# A nanobody against a DUF1652 domain protein

A tryptophan in a proline-rich loop marks this site on a DUF1652 domain-containing protein from Gammaproteobacteria. The site also takes in one face of a helix, a short piece of strand and a loop bearing an arginine.

Target sequence: MPKDLSAQEAAGIIESAFVPLRCVAEPWDNDYRIRFRIFDSNDKPMLRMDAVLRPTFQDAKSLEFLLNQVRGRVARKGIELAPWSLPSRPDPAAA

Starting nanobody: EVQLQESGGGLVQAGGSLRLSCAASGRTGGIRSMGWFRQAPGKEREFVAEIFWELGTSYYADSVKGRFTISRDNAKNTVYLQMNSLKPEDTAVYYCAADDKLRREGFYWGQGTQVTVSS

The two are predicted to dock like this:
């Protein structure tokens, strides 16, 4: 089984979940929380989540479920998102 | 400031292949992703592909999945778009885009490179 996701890994995953829209995710509260913001095609903020808590983001299945729910909210605003599923793991060589 | 330089566009017959390149220069240490968008005459710019630096994962529009592959060369800050099984519908200006974590004003954009697929 994959190990728990770090806050940095989870933030990167969140940022990939809304392609082609820009998404910025940031750990805070000593890595216990992640906040993220999604921007529309005119780079205007369109959706914000202030706190994804560590029990949610560290578990890959829980994070995927949350992100699919948020993707649904974005899609209902009429925006076509690229197909997405949870990456199996981050590429540490890119760091 | 990041600058993007596209290359590799041209004229190709349907069923053929092309490889686009995009080199990033300037202050590139904050780049979190690079990708490609395209715009055909009279149409809105549409997403094609994006690759994320940290994850190493790639994402594609449904219309190109299985035919196009985005990749990168870390040593050169360059991404490539390998386009196979090209169709006349792929005719467009292809723009390179980069998302930088320090920029607050959207993607950086290249100037575009024309791809024309004849039947």
């Amino acid at each position: 089984m994959p190990k728990d996701l770090s806050a940095q890994e989870a933030a990167g995953i969140i940022e990939s979940a809304f392609v082609p829209l820009r998404c910025v995710a940031e750990p805070w509260d000593n890595d216990y929380r992640i906040r993220f913001r999604i921007f529309d095609s005119n780079d205007k903020p369109m959706l914000r989540m202030d706190a994804v808590l560590r029990p949610t983001f560290q578990d890959a299945k829980s994070l995927e479920f949350l992100l699919n729910q948020v993707r649904g909210r974005v899609a209902r605003k009429g925006i076509e998102l690229a197909p997405w599923s949870l990456p199996s793991r981050p590429d540490p060589a890119a760091a | 400031e990041v600058q993007l330089q596209e290359s590799g566009g041209g004229l190709v017959q349907a069923g053929g292949s092309l490889r686009l390149s995009c080199a990033a220069s300037g202050r590139t240490g904050g780049i979190r992703s690079m990708g490609w968008f395209r715009q055909a005459p009279g149409k809105e710019r549409e997403f094609v592909a994006e690759i994320f630096w940290e994850l190493g994962t790639s994402y594609y529009a449904d219309s190109v999945k299985g035919r196009f592959t985005i990749s990168r060369d870390n040593a050169k800050n360059t991404v490539y778009l390998q386009m196979n099984s090209l169709k006349p519908e792929d005719t467009a200006v292809y723009y390179c885009a980069a998302d930088d974590k320090l920029r607050r004003e959207g993607f950086y954009w290249g100037q575009g490179t024309q791809v024309t697929v004849s039947s």

All structures were models, and every effect on binding was computed from them rather than measured. Residues are numbered sequentially along each chain, not by an antibody scheme. Each trial was built on the best design so far, called the working design, and compared with it.

## 1. Position 107

The first replacement was phenylalanine 107 to tryptophan, in CDR3, where the phenyl ring lay against target Arg22. Predicted affinity improved over the starting design, and Trp107 was carried forward.

The indole also rested on Arg22, while framework Phe37 lost touch with target Pro20. A broader, more electron-rich ring may have made a better partner for the arginine.

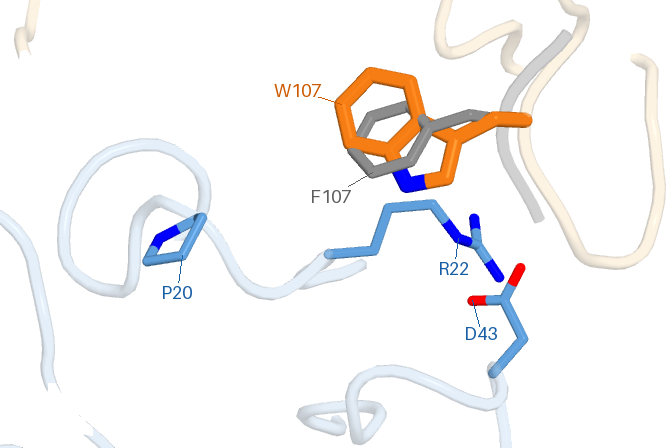
Phenylalanine 107 (gray) to tryptophan (orange), with target Pro20, Arg22 and Asp43 in blue. Here and below, any dashes link polar atoms that lie close in one sampled model; the text goes by what most predictions agree on, which may be fewer bonds.

## 2. Position 99

CDR3 Asp99 packed against target Arg22 and formed a salt bridge with it. With aspartate 99 to glutamine in place, modelled binding was about the same as for the working design, which kept its aspartate.

Gln99 preserved the packing without the ion pair, and binder Arg32 no longer sat close to the like charge of Arg22. Either the bridge was worth little or the eased repulsion offset its loss.

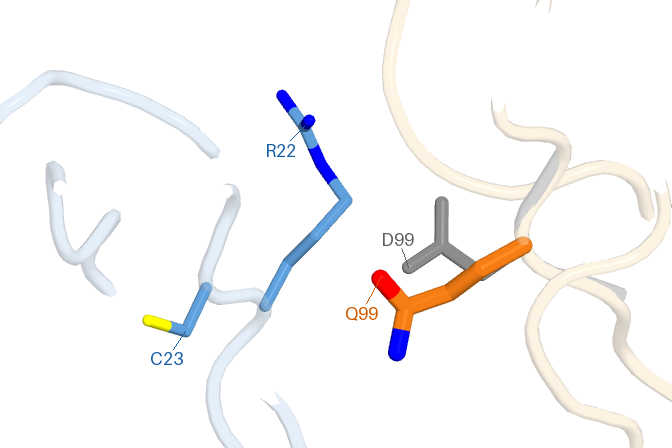
Aspartate 99 to glutamine, beside target Arg22 and Cys23.

## 3. Positions 52, 55, 99 and 106

This trial combined phenylalanine 52 to tyrosine, leucine 55 to phenylalanine, aspartate 99 to leucine and glycine 106 to lysine. In CDR2, Phe52 had covered target Glu15, Ser16 and Val19, and Leu55 had met Gly12 and Ile13. In CDR3, Asp99 had paired with Arg22, and Gly106 had grazed Arg22 and Asp43. The predicted association was strongly disfavored relative to the working design, and all four were dropped.

The variant could not be placed reliably on the target. A hydroxyl crowding the helix or a lysine near Arg22 could have been responsible, but neither was tested alone.

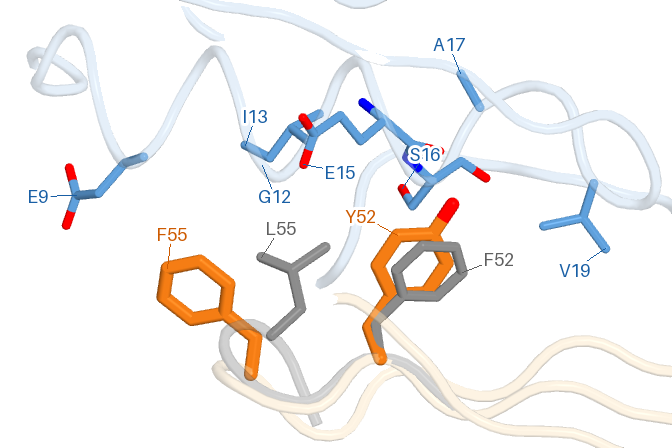
Leucine 55 to phenylalanine and phenylalanine 52 to tyrosine, overlaid on the earlier design's pose near target Gly12, Ile13, Glu15, Ser16 and Val19.

## 4. Position 59

Next came tyrosine 59 to tryptophan. This CDR2 tyrosine hydrogen-bonded to target Ser16 and packed against Ser16, Val19 and Trp84. The variant lost predicted affinity, so Tyr59 stayed.

Trp59 kept the packing and reached Pro87, but made no hydrogen bond. In the framework, Phe37, Phe47 and Asp62 picked up target Pro20, Ala82 and Pro83, respectively. I suspect the bulky indole shifted how the nanobody sat, adding contacts without improving the fit.

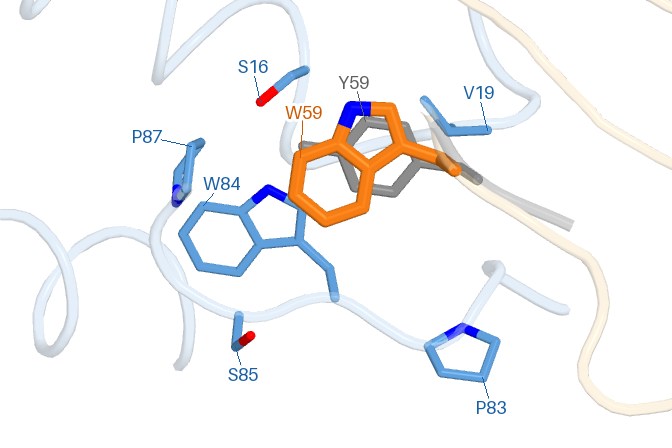
Tyrosine 59 to tryptophan, among target Ser16, Val19, Trp84 and Pro87.

## 5. Position 30

Gly30, in CDR1, had no steady contact with the target. With glycine 30 to serine, the models suggested that the binder might well bind more avidly, and Ser30 joined the working design.

The serine made no lasting contact either, so the interface did not explain the gain. It may have restrained the loop that carries binder Arg32.

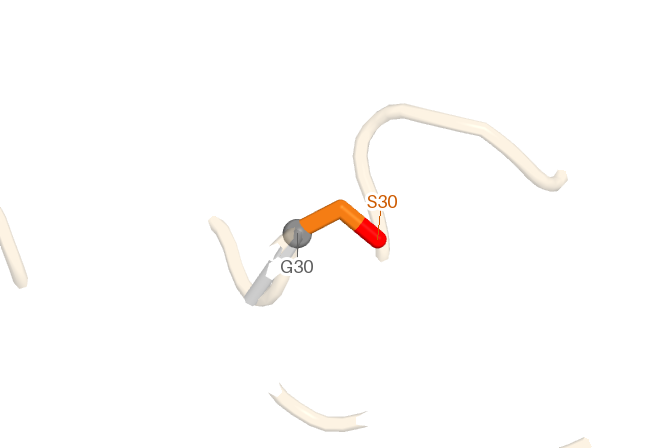
Glycine 30 to serine, with no target residue close enough to be drawn.

## 6. Positions 54, 59, 101 and 102

The replacements were glutamate 54 to glutamine and tyrosine 59 to phenylalanine in CDR2, with lysine 101 to arginine and leucine 102 to serine in CDR3. Of the old residues, only Tyr59 touched the target consistently, at Ser16, Val19 and Trp84, by now without its hydrogen bond. The variant was expected to gain affinity, and all four were adopted.

Phe59 kept the same neighbors, Gln54 and Ser102 made no steady contact, and Arg101 formed a salt bridge with target Glu15. That bridge was a plausible contributor, though the credit could not be divided among the four.

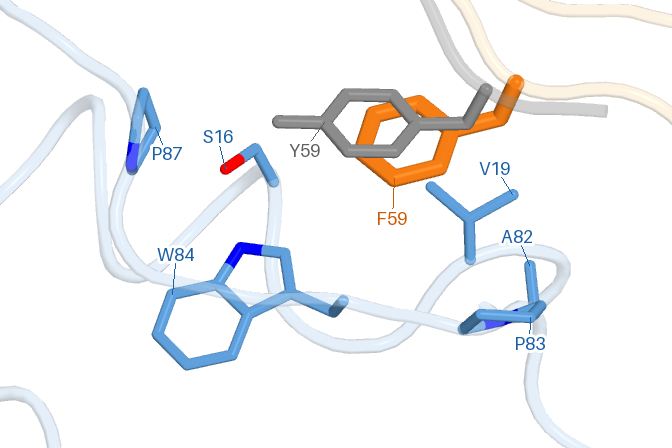
Tyrosine 59 to phenylalanine, facing target Ser16, Val19 and Trp84.

## 7. Position 59

Phenylalanine 59 to tryptophan enlarged the ring lying against target Ser16, Val19 and Trp84. Computed affinity fell sharply, and the working design kept Phe59.

Trp59 touched the same three residues. Binder Phe37 and Phe47 again gained Pro20 and Ala82, and binder Asp62 moved away from the like charge of target Glu80. These changes looked harmless, so the contacts did not account for the size of the loss. Since phenylalanine had no hydrogen bond to lose, the indole's bulk seemed the likelier problem in both tryptophan trials.

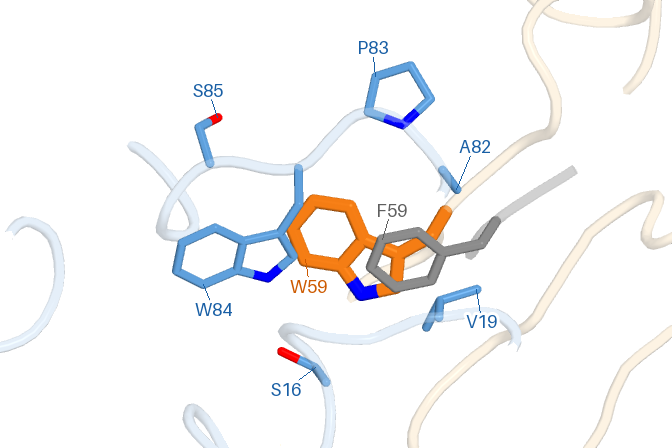
Phenylalanine 59 to tryptophan, against target Ser16, Val19 and Trp84.

## 8. Position 59

Phenylalanine 59 to tyrosine returned a hydroxyl to the ring facing target Ser16, Val19 and Trp84. With it in place, predicted binding was essentially unchanged, and Phe59 remained.

Tyr59 packed on the same residues without a hydrogen bond. The six-membered ring apparently did the work, which also suggested that the gain in trial 6 came from the other replacements.

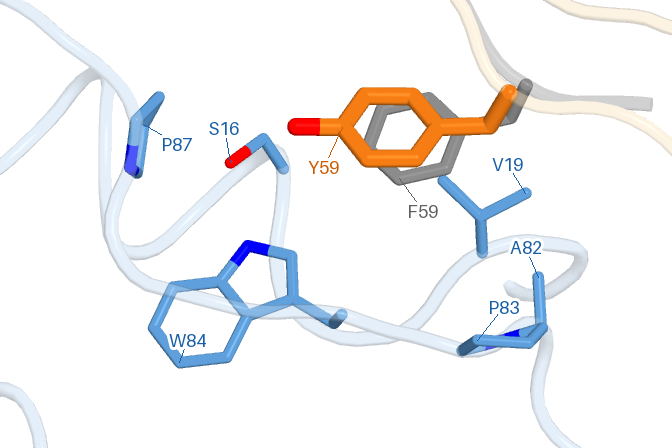
Phenylalanine 59 to tyrosine, beside target Ser16, Val19 and Trp84.

## 9. Position 55

CDR2 Leu55 now rested only on Ile13 of the target helix. For the binder carrying leucine 55 to threonine, the modelled association was disfavored relative to the working design, and the leucine stayed.

Thr55 touched Ile13 and Pro87, and binder Gln54 gained a hydrogen bond to the backbone of target Gln8. Even so, a short, polar, beta-branched side chain probably covered this nonpolar patch less well.

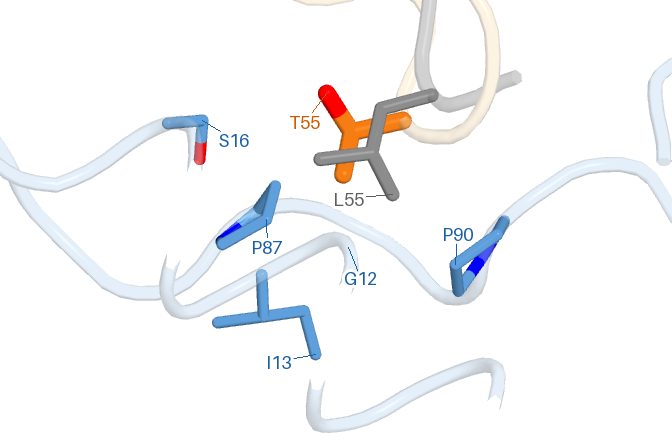
Leucine 55 to threonine, near target Gly12, Ile13 and Pro87.

## 10. Position 55

Leucine 55 to phenylalanine, this time alone, put a ring where the leucine met target Ile13. The variant kept about the same predicted affinity and was not taken forward.

Phe55 spread over Glu9, Ile13, Pro87, Arg89 and Pro90, while binder Thr57 lost Pro87. There was evidently room, but the wider footprint brought no net benefit. This replacement alone was therefore unlikely to explain trial 3.

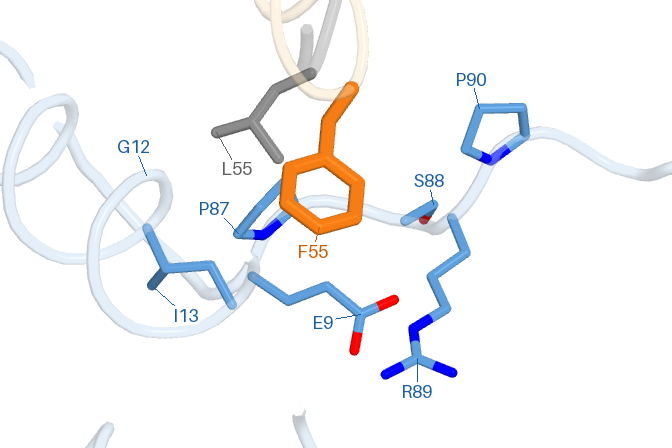
Leucine 55 to phenylalanine, with target Glu9, Ile13, Pro87, Arg89 and Pro90.

## 11. Position 55

Leucine 55 to isoleucine exchanged the side chain on target Ile13 for its isomer. The calculation indicated that this binder might well bind less avidly, and Leu55 was retained.

Ile55 touched Gly12 instead of Ile13, and binder Thr57 again lost Pro87. Hydrophobicity alone was apparently not enough. Threonine and isoleucine both branch at the beta carbon, whereas leucine and phenylalanine branch farther out, a shape that may suit this spot better.

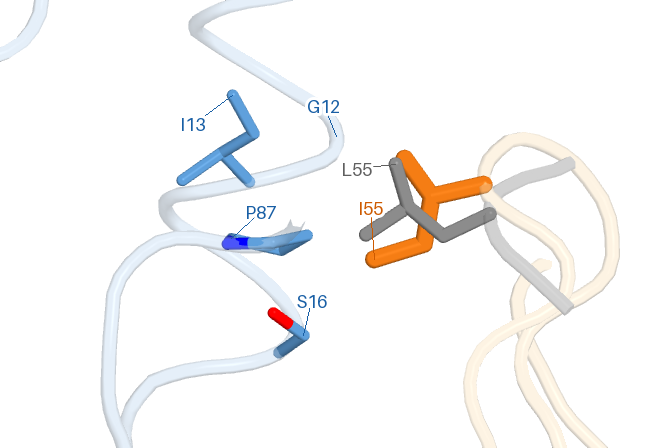
Leucine 55 to isoleucine, near target Gly12, Ile13 and Pro87.

## 12. Position 32

This trial changed arginine 32 to tyrosine in CDR1. The arginine packed on target Glu15 and Val24 and formed a salt bridge with Glu15, although it lay near the positive Arg22. The variant was expected to lose a great deal of affinity and was discarded.

No dependable binding pose emerged. Tyrosine could not reproduce the ion pair, and its rigid ring may have fitted poorly where a flexible chain had been. Arg32 seemed worth far more than any repulsion from Arg22 cost.

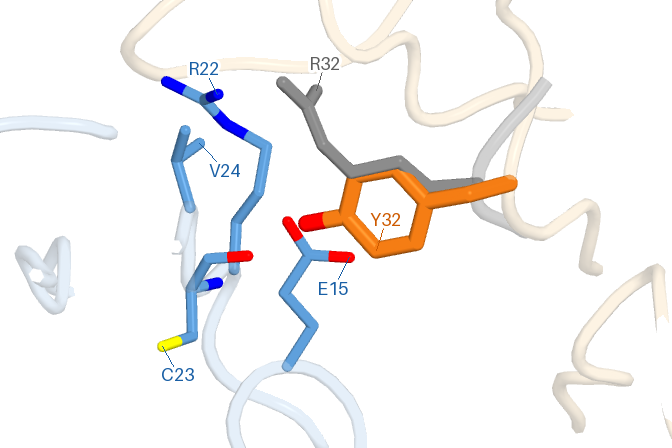
Arginine 32 to tyrosine, overlaid on the earlier design's pose beside target Glu15, Arg22 and Val24.

## 13. Positions 59, 101, 102 and 107

Four positions reverted to their starting residues: phenylalanine 59 to tyrosine, arginine 101 to lysine, serine 102 to leucine and tryptophan 107 to phenylalanine. Phe59 had lain on target Ser16, Val19 and Trp84, Arg101 had paired with Glu15, and Trp107 had rested on Arg22, while Ser102 had no steady partner. Predicted affinity diminished greatly, and the working design stood.

Lys101 and Leu102 made no steady contact, Phe107 still met Arg22, and binder Arg32 lost Val24. Hydrogen bonds from Tyr59 to Ser16 and from Gln54 to the Gln8 backbone did not compensate, nor did Phe37 regaining Pro20. As Tyr59 alone had been neutral, the three CDR3 reversions were the likelier cause.

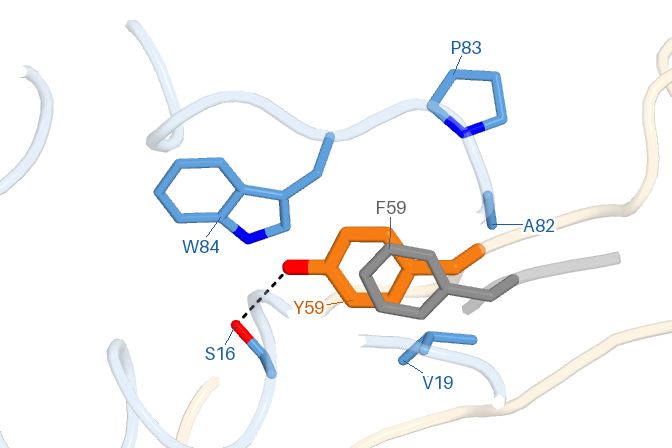
Phenylalanine 59 to tyrosine, with target Ser16, Val19 and Trp84.

## 14. Position 107

Tryptophan 107 to arginine put a positive charge where the indole had packed on target Arg22. With it in place, computed binding was stronger than for the working design, and Arg107 was carried forward.

Arg107 still packed on Arg22 and added a hydrogen bond to the backbone of target Pro20. Guanidinium groups can stack despite their like charges, and nearby target Asp43 may have softened the repulsion. The position seemed to favor a long side chain with a flat end, aromatic or not.

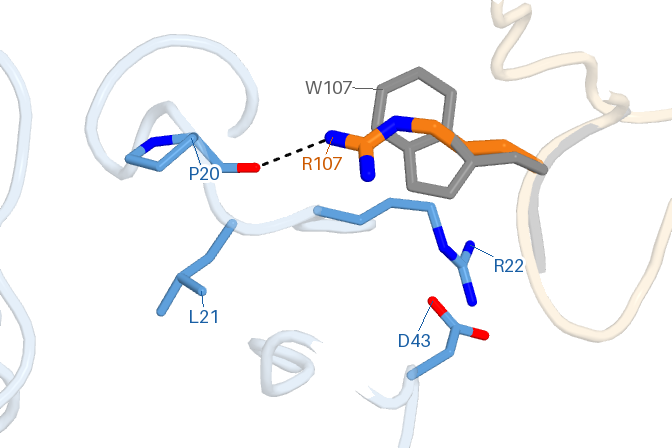
Tryptophan 107 to arginine, with target Pro20, Leu21, Arg22 and Asp43.

## 15. Positions 52, 57, 101 and 107

Phenylalanine 52 to leucine, threonine 57 to valine, arginine 101 to proline and arginine 107 to phenylalanine were made together. Phe52 had covered target Glu15, Ser16 and Val19, and CDR2 Thr57 had touched Pro87. Arg101 by now only brushed Glu15, while Arg107 engaged Pro20 and Arg22. The predicted association was heavily disfavored, and none was kept.

The models gave no trustworthy pose. The variant gave up a ring on the helix and the side chain that bonded to Pro20, and proline may have distorted CDR3, but these effects could not be separated.

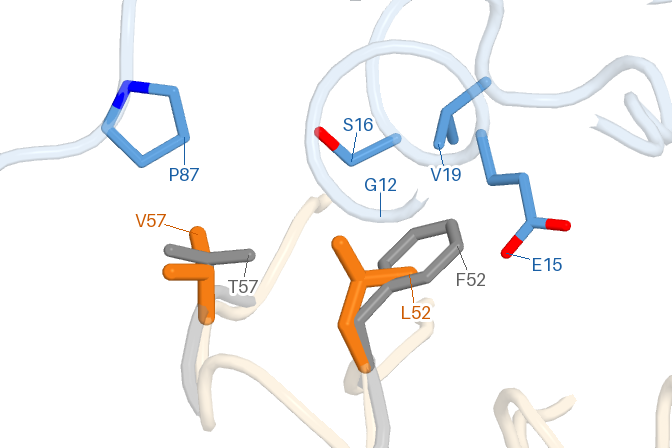
Phenylalanine 52 to leucine and threonine 57 to valine, overlaid on the earlier design's pose near target Glu15, Ser16, Val19 and Pro87.

## 16. Position 59

Phenylalanine 59 to leucine exchanged the ring on target Ser16, Val19 and Trp84 for an aliphatic side chain. The variant lost modelled affinity, and Phe59 stayed.

Leu59 held Val19 and Trp84 but no longer reached Ser16, while binder Asp62 gained Pro83. Leucine was probably too small to span the helix and loop, just as tryptophan had seemed too large.

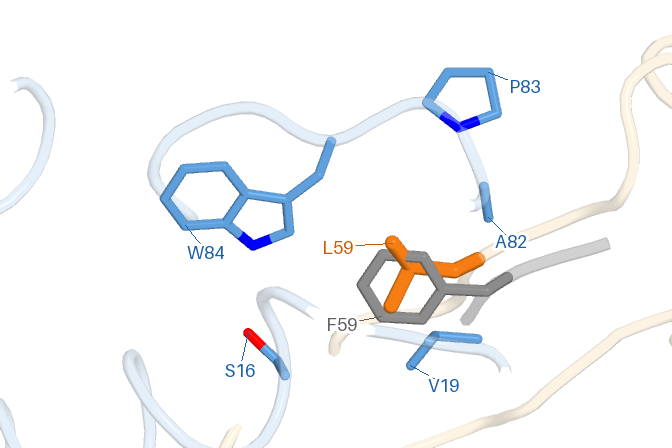
Phenylalanine 59 to leucine, among target Ser16, Val19 and Trp84.

## What this target wants

The best design overall came from trial 14. It differed from the start by Ser30, Gln54, Phe59, Arg101, Ser102 and Arg107, had a confidently modelled interface, and was predicted to bind far better.

Final nanobody: EVQLQESGGGLVQAGGSLRLSCAASGRTGSIRSMGWFRQAPGKEREFVAEIFWQLGTSFYADSVKGRFTISRDNAKNTVYLQMNSLKPEDTAVYYCAADDRSRREGRYWGQGTQVTVSS

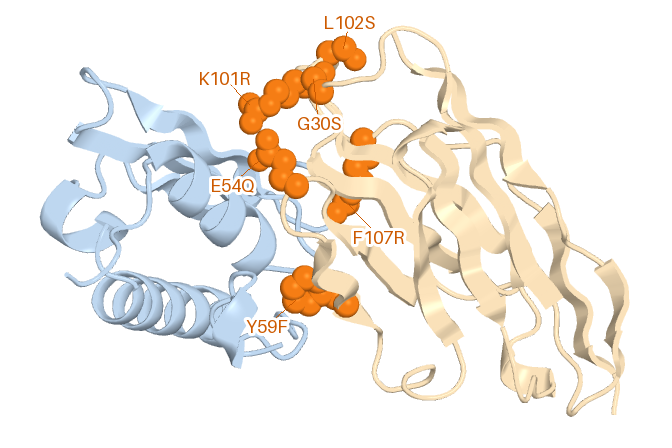
The whole final complex, with the target pale blue, the binder pale orange and the side chains that differ from the start as orange spheres.

The predictions favored a nonpolar core with arginines alongside it. Binder position 59 needed a six-membered ring, phenylalanine or tyrosine, across target Ser16, Val19 and Trp84. Position 55 suited leucine or phenylalanine against Ile13. Phe47 on Val19 and Pro20, Phe52 on Glu15, Ser16 and Val19, and Thr57 on Pro87 completed the core, although none was varied alone.

On the charged side, the models favored Arg32 paired with target Glu15. At position 107, against Arg22, they preferred arginine to tryptophan and tryptophan to phenylalanine. Position 99 accepted aspartate or glutamine, and the backbone of Gly106 hydrogen-bonded to Asp43. Ser30 helped without a steady contact. Gln54, Arg101 and Ser102 were supported only as a group, and the Arg101 salt bridge did not persist in the final model.

The predictions argued against tryptophan or leucine at 59, beta-branched residues at 55 and tyrosine at 32. They also gave little reason to chase extra contacts, since several variants touched more of the target with no gain in computed affinity.